The target was an HPt domain-containing protein from Desulfobulbales.

Target sequence: MSARQLSDRIRLFLCEQFQLTPDQVAEMMPNFIATLSVHMENLERSLAADDPLVIGKAGHTIKGALLNLGLTDYAELAYAIEKMGKGGDRSADYKALVANLRRLITPLIG

Starting nanobody, numbered sequentially along the chain: QVQLQESGGGLVQAGGSLRLSCAASGSISSYNIMGWYRQAPGKQREFVAISFGDYTRYAGSVKGRFTISRDNAKNTVYLQMNSLEPEDTAVYYCNVQREITLYWGQGTQVTVSA

The predicted pose of the binder on its target:
Amino acid sequence: MSARQLSDRIRLFLCEQFQLTPDQVAEMMPNFIATLSVHMENLERSLAADDPLVIGKAGHTIKGALLNLGLTDYAELAYAIEKMGKGGDRSADYKALVANLRRLITPLIG
Amino acid sequence: QVQLQESGGGLVQAGGSLRLSCAASGSISSYNIMGWYRQAPGKQREFVAISFGDYTRYAGSVKGRFTISRDNAKNTVYLQMNSLEPEDTAVYYCNVQREITLYWGQGTQVTVSA
């Protein structure tokens, strides 16, 4: 999905939910992008911990941010990471899962 | 389900101040979008302020006079209202976005007398 398509999804969702104008959401969009970037970076950094719980907590955080912006399909990917991590699953390929989420949201966040 | 309870409304003279509070029944995090809206008699509900992480934004009519803040440890968002004008008279509602659902409080009346 392109950066424009992702931005349009967020705009339409927030305009409907918060009764905001498109111009108001457009002004806010850089902050939404910055917040997602921070959470994605934190999730990637969590991979250095040899502790699925740390990874799962970082997955929870980016899942919440994605849901708040109406990106439910991407939030499901983050939820899978959260669930496996909090469940202590040491057999999961967390690097691959995190890289896939990064790849899918990169058009929006860079 | 998130339940929101506003408080701190009341009657105040023009030029005065009020602080509204909105307590949430569930935990809130920096990524939860929270806001204040108001509805004057005979008018549509209008945006007042929104908070998202470190980002805040205000309606032009209240910028410089109102400040939104949050205390995530108390699951509470605040609206500090200074230099109140009669045109600020309205029912004030808070809201919070949890997952994909926007939850609203029941409102608190603010009345600013000339």

Nothing was measured here: all structures and outcomes were computed predictions.

In the first round, the binder substitutions I33L, Y55H and N95R were predicted to underperform the starting design, which remained the baseline. I33 in CDR1 had rested against target L14, F18 and F32, Y55 in CDR2 against target M28 and N31, and N95 in CDR3 had grazed target F18. The variant could not be placed reliably, so its contacts offered no explanation.

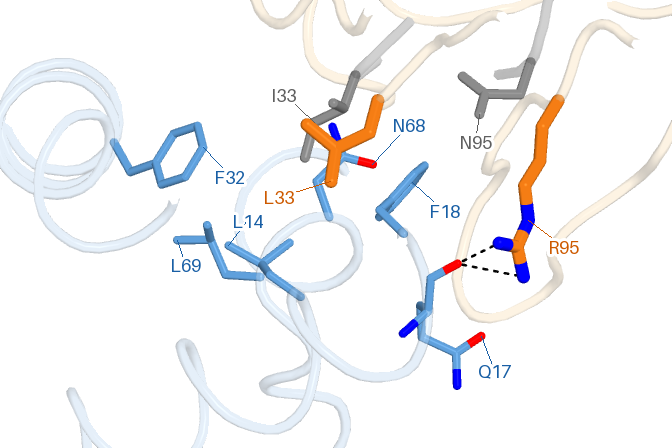
Binder I33L and N95R near target L14, F18 and F32, with old side chains gray, new ones orange and target residues blue. The close-ups each come from a single predicted structure, whose polar contacts are dashed; a bond that most other predictions lack is treated as absent in the text.

The predicted outcome of L102M alone was a loss of binding. In CDR3, the leucine had lain against target Q17 and F18. Methionine is also hydrophobic but more flexible; without a trustworthy pose, the reason for the loss stayed unclear.

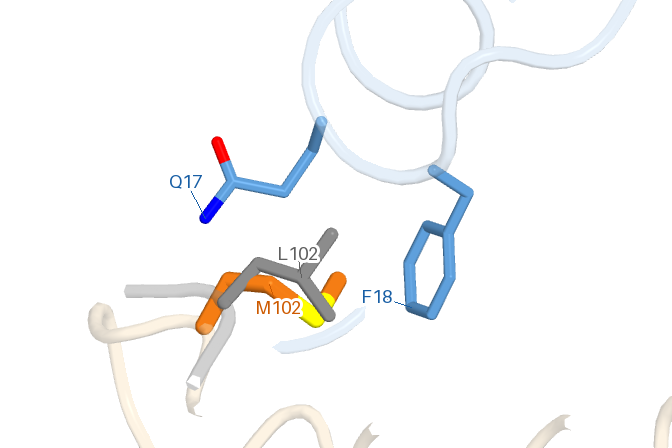
Binder L102M beside target Q17 and F18.

L102D, at the same position, was predicted to strongly disfavor complex formation. No dependable pose emerged, but a short, charged aspartate would plausibly be a poor replacement for leucine against the aromatic ring of target F18.

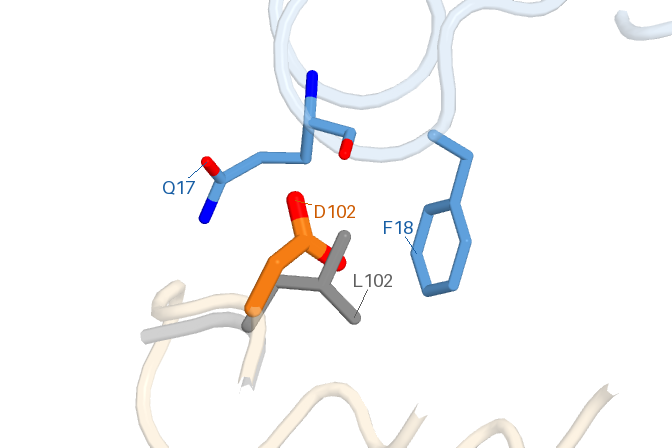
Binder L102D laid onto the earlier design's pose, with target Q17 and F18.

For I33V, Q97N and L102F together, the computed verdict on binding was much worse. All three original residues had touched target F18, and Q97 in CDR3 had also reached target F13 and N68. Shortening two side chains while enlarging another may have spoiled the fit around that shared ring, though the new arrangement was uncertain.

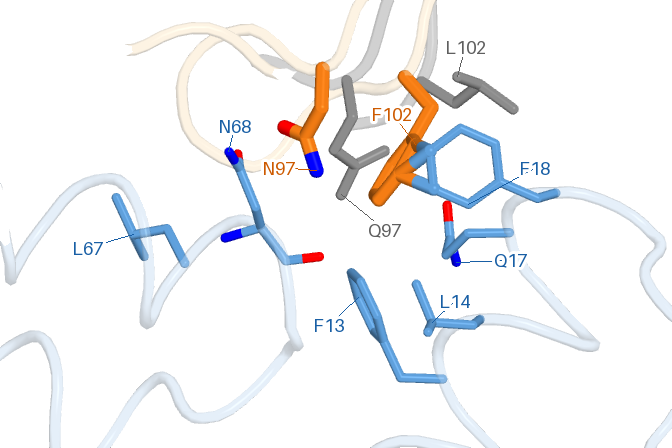
Binder Q97N and L102F with target F13, Q17, F18 and N68.

The next round tried E99G in CDR3, and modelled binding rose. The glutamate had leaned on target L67, which glycine only brushed. Elsewhere, binder I33 gained target N68, and binder F47 and R57 gained target M28, while binder Y31 left target G64 and A65 and binder Q97 left target F13. Removing a charge beside a hydrophobic residue, or freeing the loop, may have let the binder settle better. This variant became the baseline.

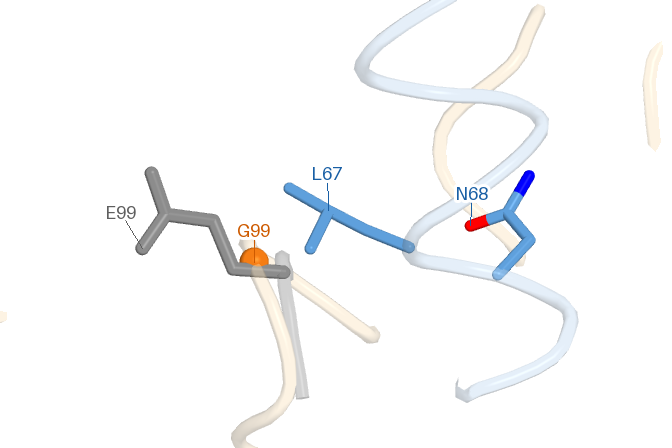
Binder E99G near target L67 and N68.

In the Y31T, F52H and Y55T variant, the binder's predicted hold was much weaker. Y31 in CDR1 had contacted target T35, H39 and T61, with a backbone hydrogen bond to N68. In CDR2, F52 had covered target F32 and T35, and Y55 target M28 and N31. Smaller, polar side chains probably sacrificed some of this packing, but no reliable structure was available to show it.

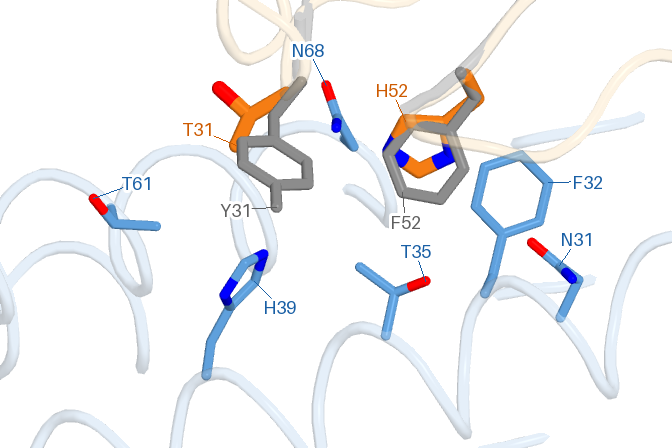
Binder Y31T and F52H laid onto the earlier design's pose, with target F32, T35, H39 and T61.

The set R57Y, I100L and L102M was predicted to outperform the baseline by a wide margin. In CDR2, Y57 exchanged arginine's salt bridge with target E27 for a hydrogen bond, kept the packing against E27 and M28, and added Q24. In CDR3, L100 retained the backbone hydrogen bond to target Q17 and newly nestled against target F13, L67 and T72, a largely hydrophobic patch suited to leucine. M102 met target Q17 and F18 as its predecessor had. Binder Y37 and Q97 also gained packing with target Q19 and Q17, respectively.

Broader packing was a plausible cause, though no single substitution could take the credit. L102M had lost ground alone in an earlier background, so it might have been either helpful or merely tolerated here. All three joined E99G in the new baseline.

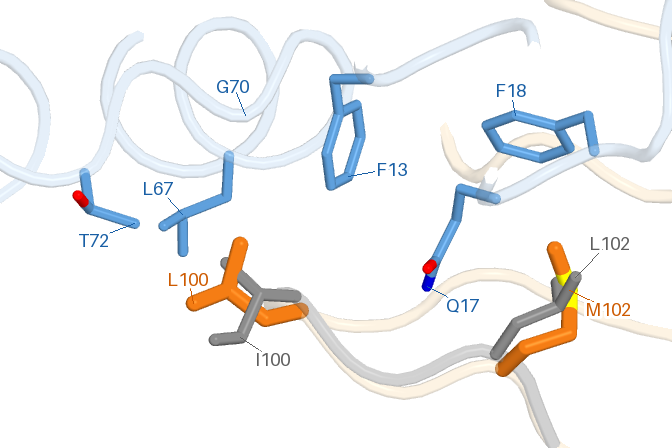
Binder I100L and L102M with target F13, Q17, F18, L67 and T72.

The computed outcome of I50R in CDR2 was a large loss of binding. Isoleucine had sat against target F18 and M28. The variant's placement was unresolved, but a long, charged arginine would be expected to suit those nonpolar neighbors poorly.

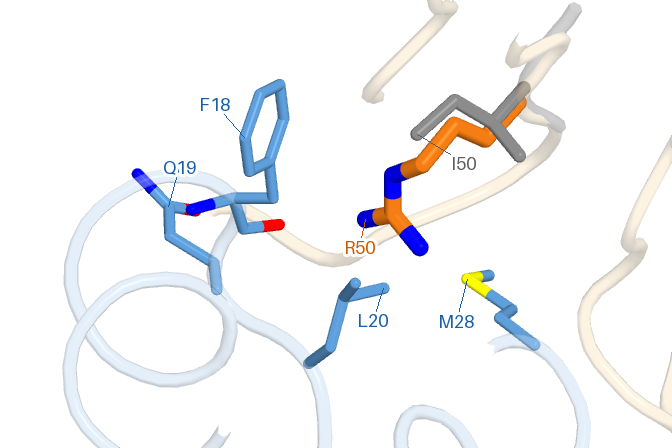
Binder I50R laid onto the earlier design's pose, with target F18, L20 and M28.

Together, F52Y, Y57R and L100V were predicted to disfavor complex formation heavily. They added a hydroxyl to the ring facing target F32 and T35, restored arginine near target E27, and shortened the side chain reaching target F13, L67 and T72. Any of these could have hurt, and there was no credible pose to distinguish them.

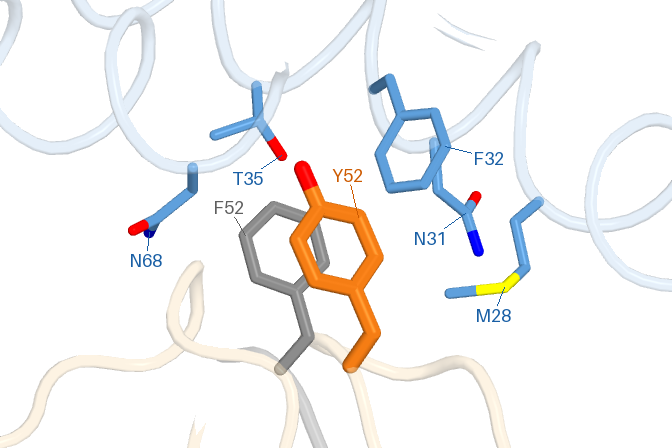
Binder F52Y near target N31, F32 and T35.

For I33M, the verdict was worse predicted binding. Methionine touched the same target residues as isoleucine, F18, F32 and N68, so the contacts did not explain the decline. The shape of the side chain may have mattered as well as its hydrophobicity.

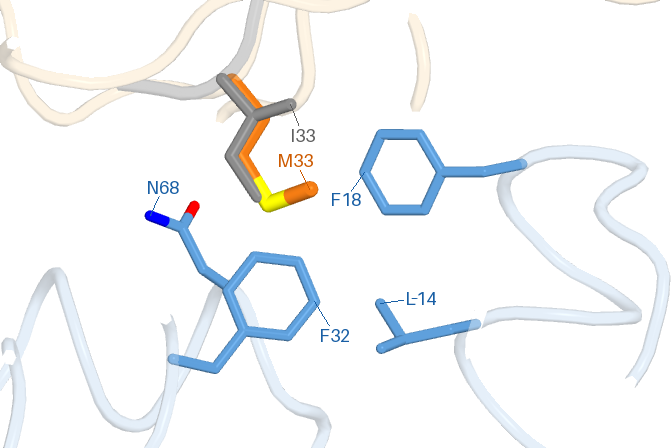
Binder I33M among target L14, F18, F32 and N68.

When Y31M, Y55V and L100F were tried, modelled binding dropped sharply. M31 kept target H39 and the backbone bond to N68, but traded T35 for T61 and A65. V55 held target N31 but lost M28, and binder Y37 lost target Q19. F100 preserved leucine's contacts and added target G70. Any benefit from that larger ring may have been outweighed by the removal of both tyrosines.

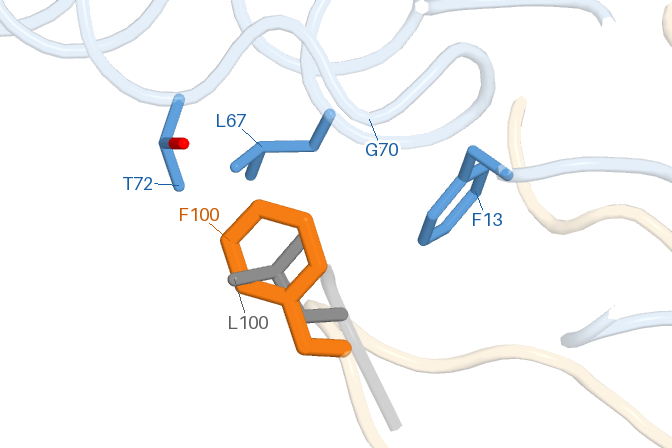
Binder L100F with target F13, L67, G70 and T72.

With Y31F, Y57R and Q97L, the binder's computed hold was far weaker. F31 moved from target T35 and H39 to T61, G64 and A65, losing its backbone bond to N68. R57 regained the salt bridge with target E27 but left M28. L97 gave up glutamine's hydrogen bond to target Q17, kept F18, and picked up F13 and N68, the latter with a backbone bond.

Binder L100 also lost its bond to target Q17, while binder I33 and Y37 lost target N68 and Q19, respectively. The new contacts apparently could not compensate for those surrendered, including the hydrogen bonds around target Q17.

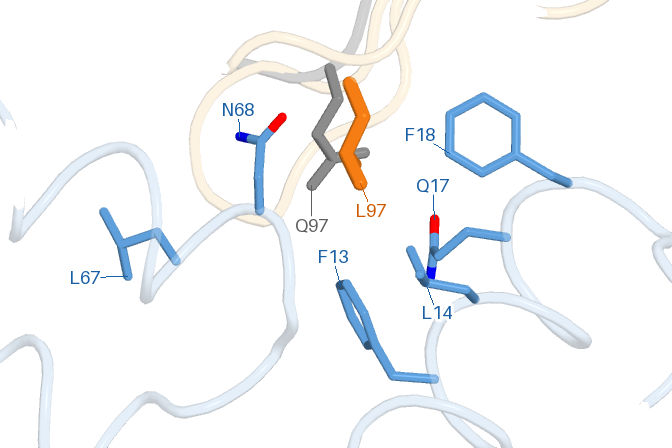
Binder Q97L among target F13, Q17, F18 and N68.

The combination Y31F, Y55R and Y57F underperformed the baseline in the prediction. F31 kept its backbone bond but again left target T35 and H39, this time for H60, T61 and G64. R55 hydrogen-bonded to target N31 but lost M28, and binder I50 shifted from target M28 to L20. F57, lacking a hydroxyl, still touched target E27 without hydrogen-bonding to it. Either the missing hydroxyls or the thinner coverage of target M28 could have contributed.

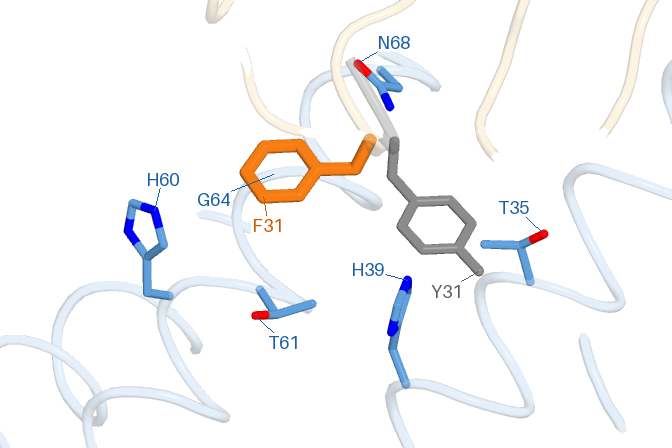
Binder Y31F with target T35, H39, H60, T61 and G64.

The outcome of L100P was no real change in predicted binding, and the baseline kept leucine. Proline only skimmed target Q17 and L67, giving up both the hydrophobic packing and the backbone hydrogen bond. The contacts did not account for this tolerance, although proline's ring might have compensated by stiffening the loop.

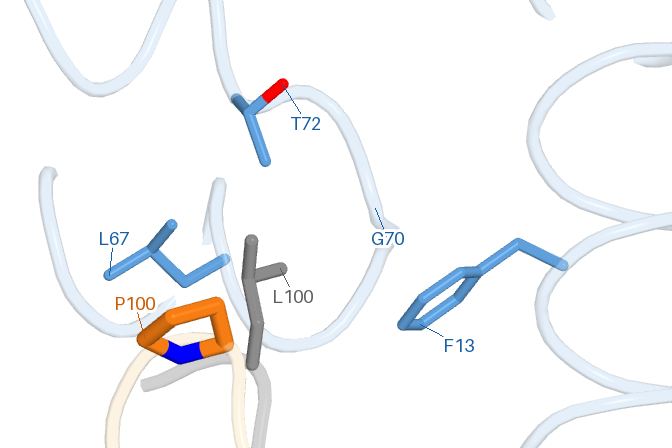
Binder L100P near target F13, L67 and T72.

Y31V, I33T and A59D likely disfavored complex formation, according to the prediction. V31 kept the backbone bond to target N68 but exchanged T35 and H39 for G64. T33 retained target F18 and hydrogen-bonded to N68, yet lost F32. In CDR2, D59 hydrogen-bonded to target Q24, which alanine had scarcely reached. Binder F52 also shifted from target T35 toward L14 and F18, and binder I50 lost target M28. The added polar bonds seemingly did not repay the altered packing.

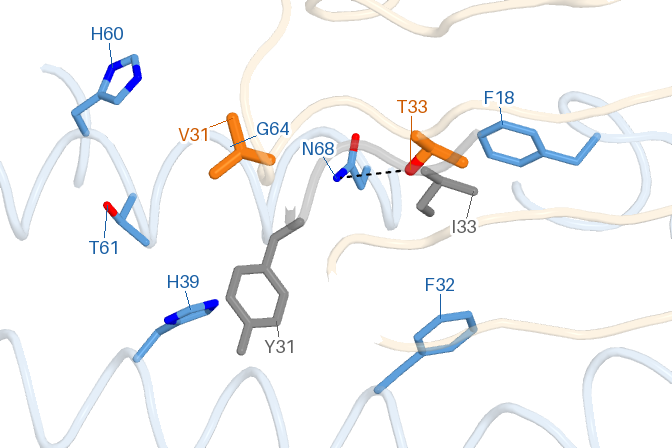
Binder Y31V and I33T with target F18, F32, G64 and N68.

For I33N, I50L and F52W, the modelled verdict on binding was much worse. N33 lost target F32 and hardly reached F18 or N68, whereas L50 kept target F18 and M28. The bulky W52 stayed on target F32 but left T35, spreading over L14, F18, N68 and L69, and binder Y31 lost target T35 and H39. Tryptophan may have moved into space vacated at binder position 33 at the expense of the surrounding fit.

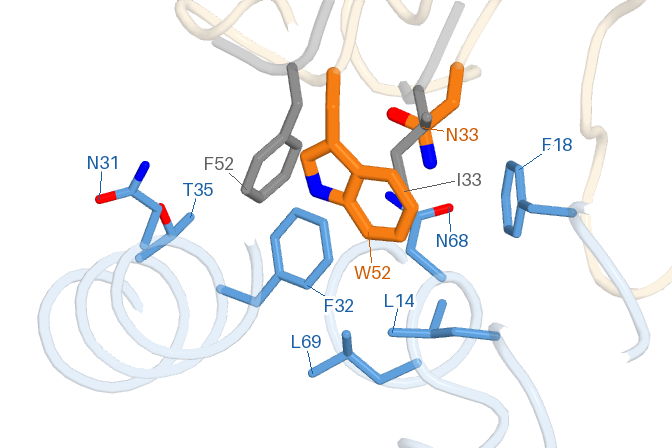
Binder F52W and I33N with target L14, F18, F32, T35 and N68.

The best design overall carried E99G, R57Y, I100L and L102M. It had a confidently modelled interface and was predicted to bind far better than the starting nanobody.

Final sequence: QVQLQESGGGLVQAGGSLRLSCAASGSISSYNIMGWYRQAPGKQREFVAISFGDYTYYAGSVKGRFTISRDNAKNTVYLQMNSLEPEDTAVYYCNVQRGLTMYWGQGTQVTVSA

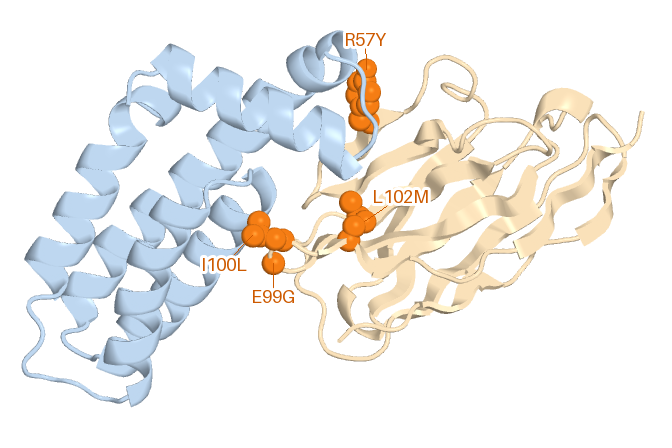
The whole final complex, with the target pale blue, the binder pale orange and side chains that differ from the start as orange spheres.

The predictions favored a binder that surrounded target F18 with uncharged, mostly hydrophobic side chains: I33, I50, Q97, M102 and framework Y37, which also hydrogen-bonded to that residue's backbone. They favored aromatics along the target's helical surface from Q24 to H39, supplied by binder Y31, F52, Y55, Y57 and framework F47, with Y57 hydrogen-bonding to target E27. In CDR3, they preferred glycine over glutamate at 99, glutamine at 97 to bond with target Q17, and leucine at 100 against target F13, L67 and T72, although proline there did about as well.

The clearest things to avoid were charged residues beside target F18, as with arginine at binder position 50 or aspartate at 102. Methionine at 33 was also disfavored, as were the sets that replaced the binder's aromatic residues, though those sets left each position's own preference less certain.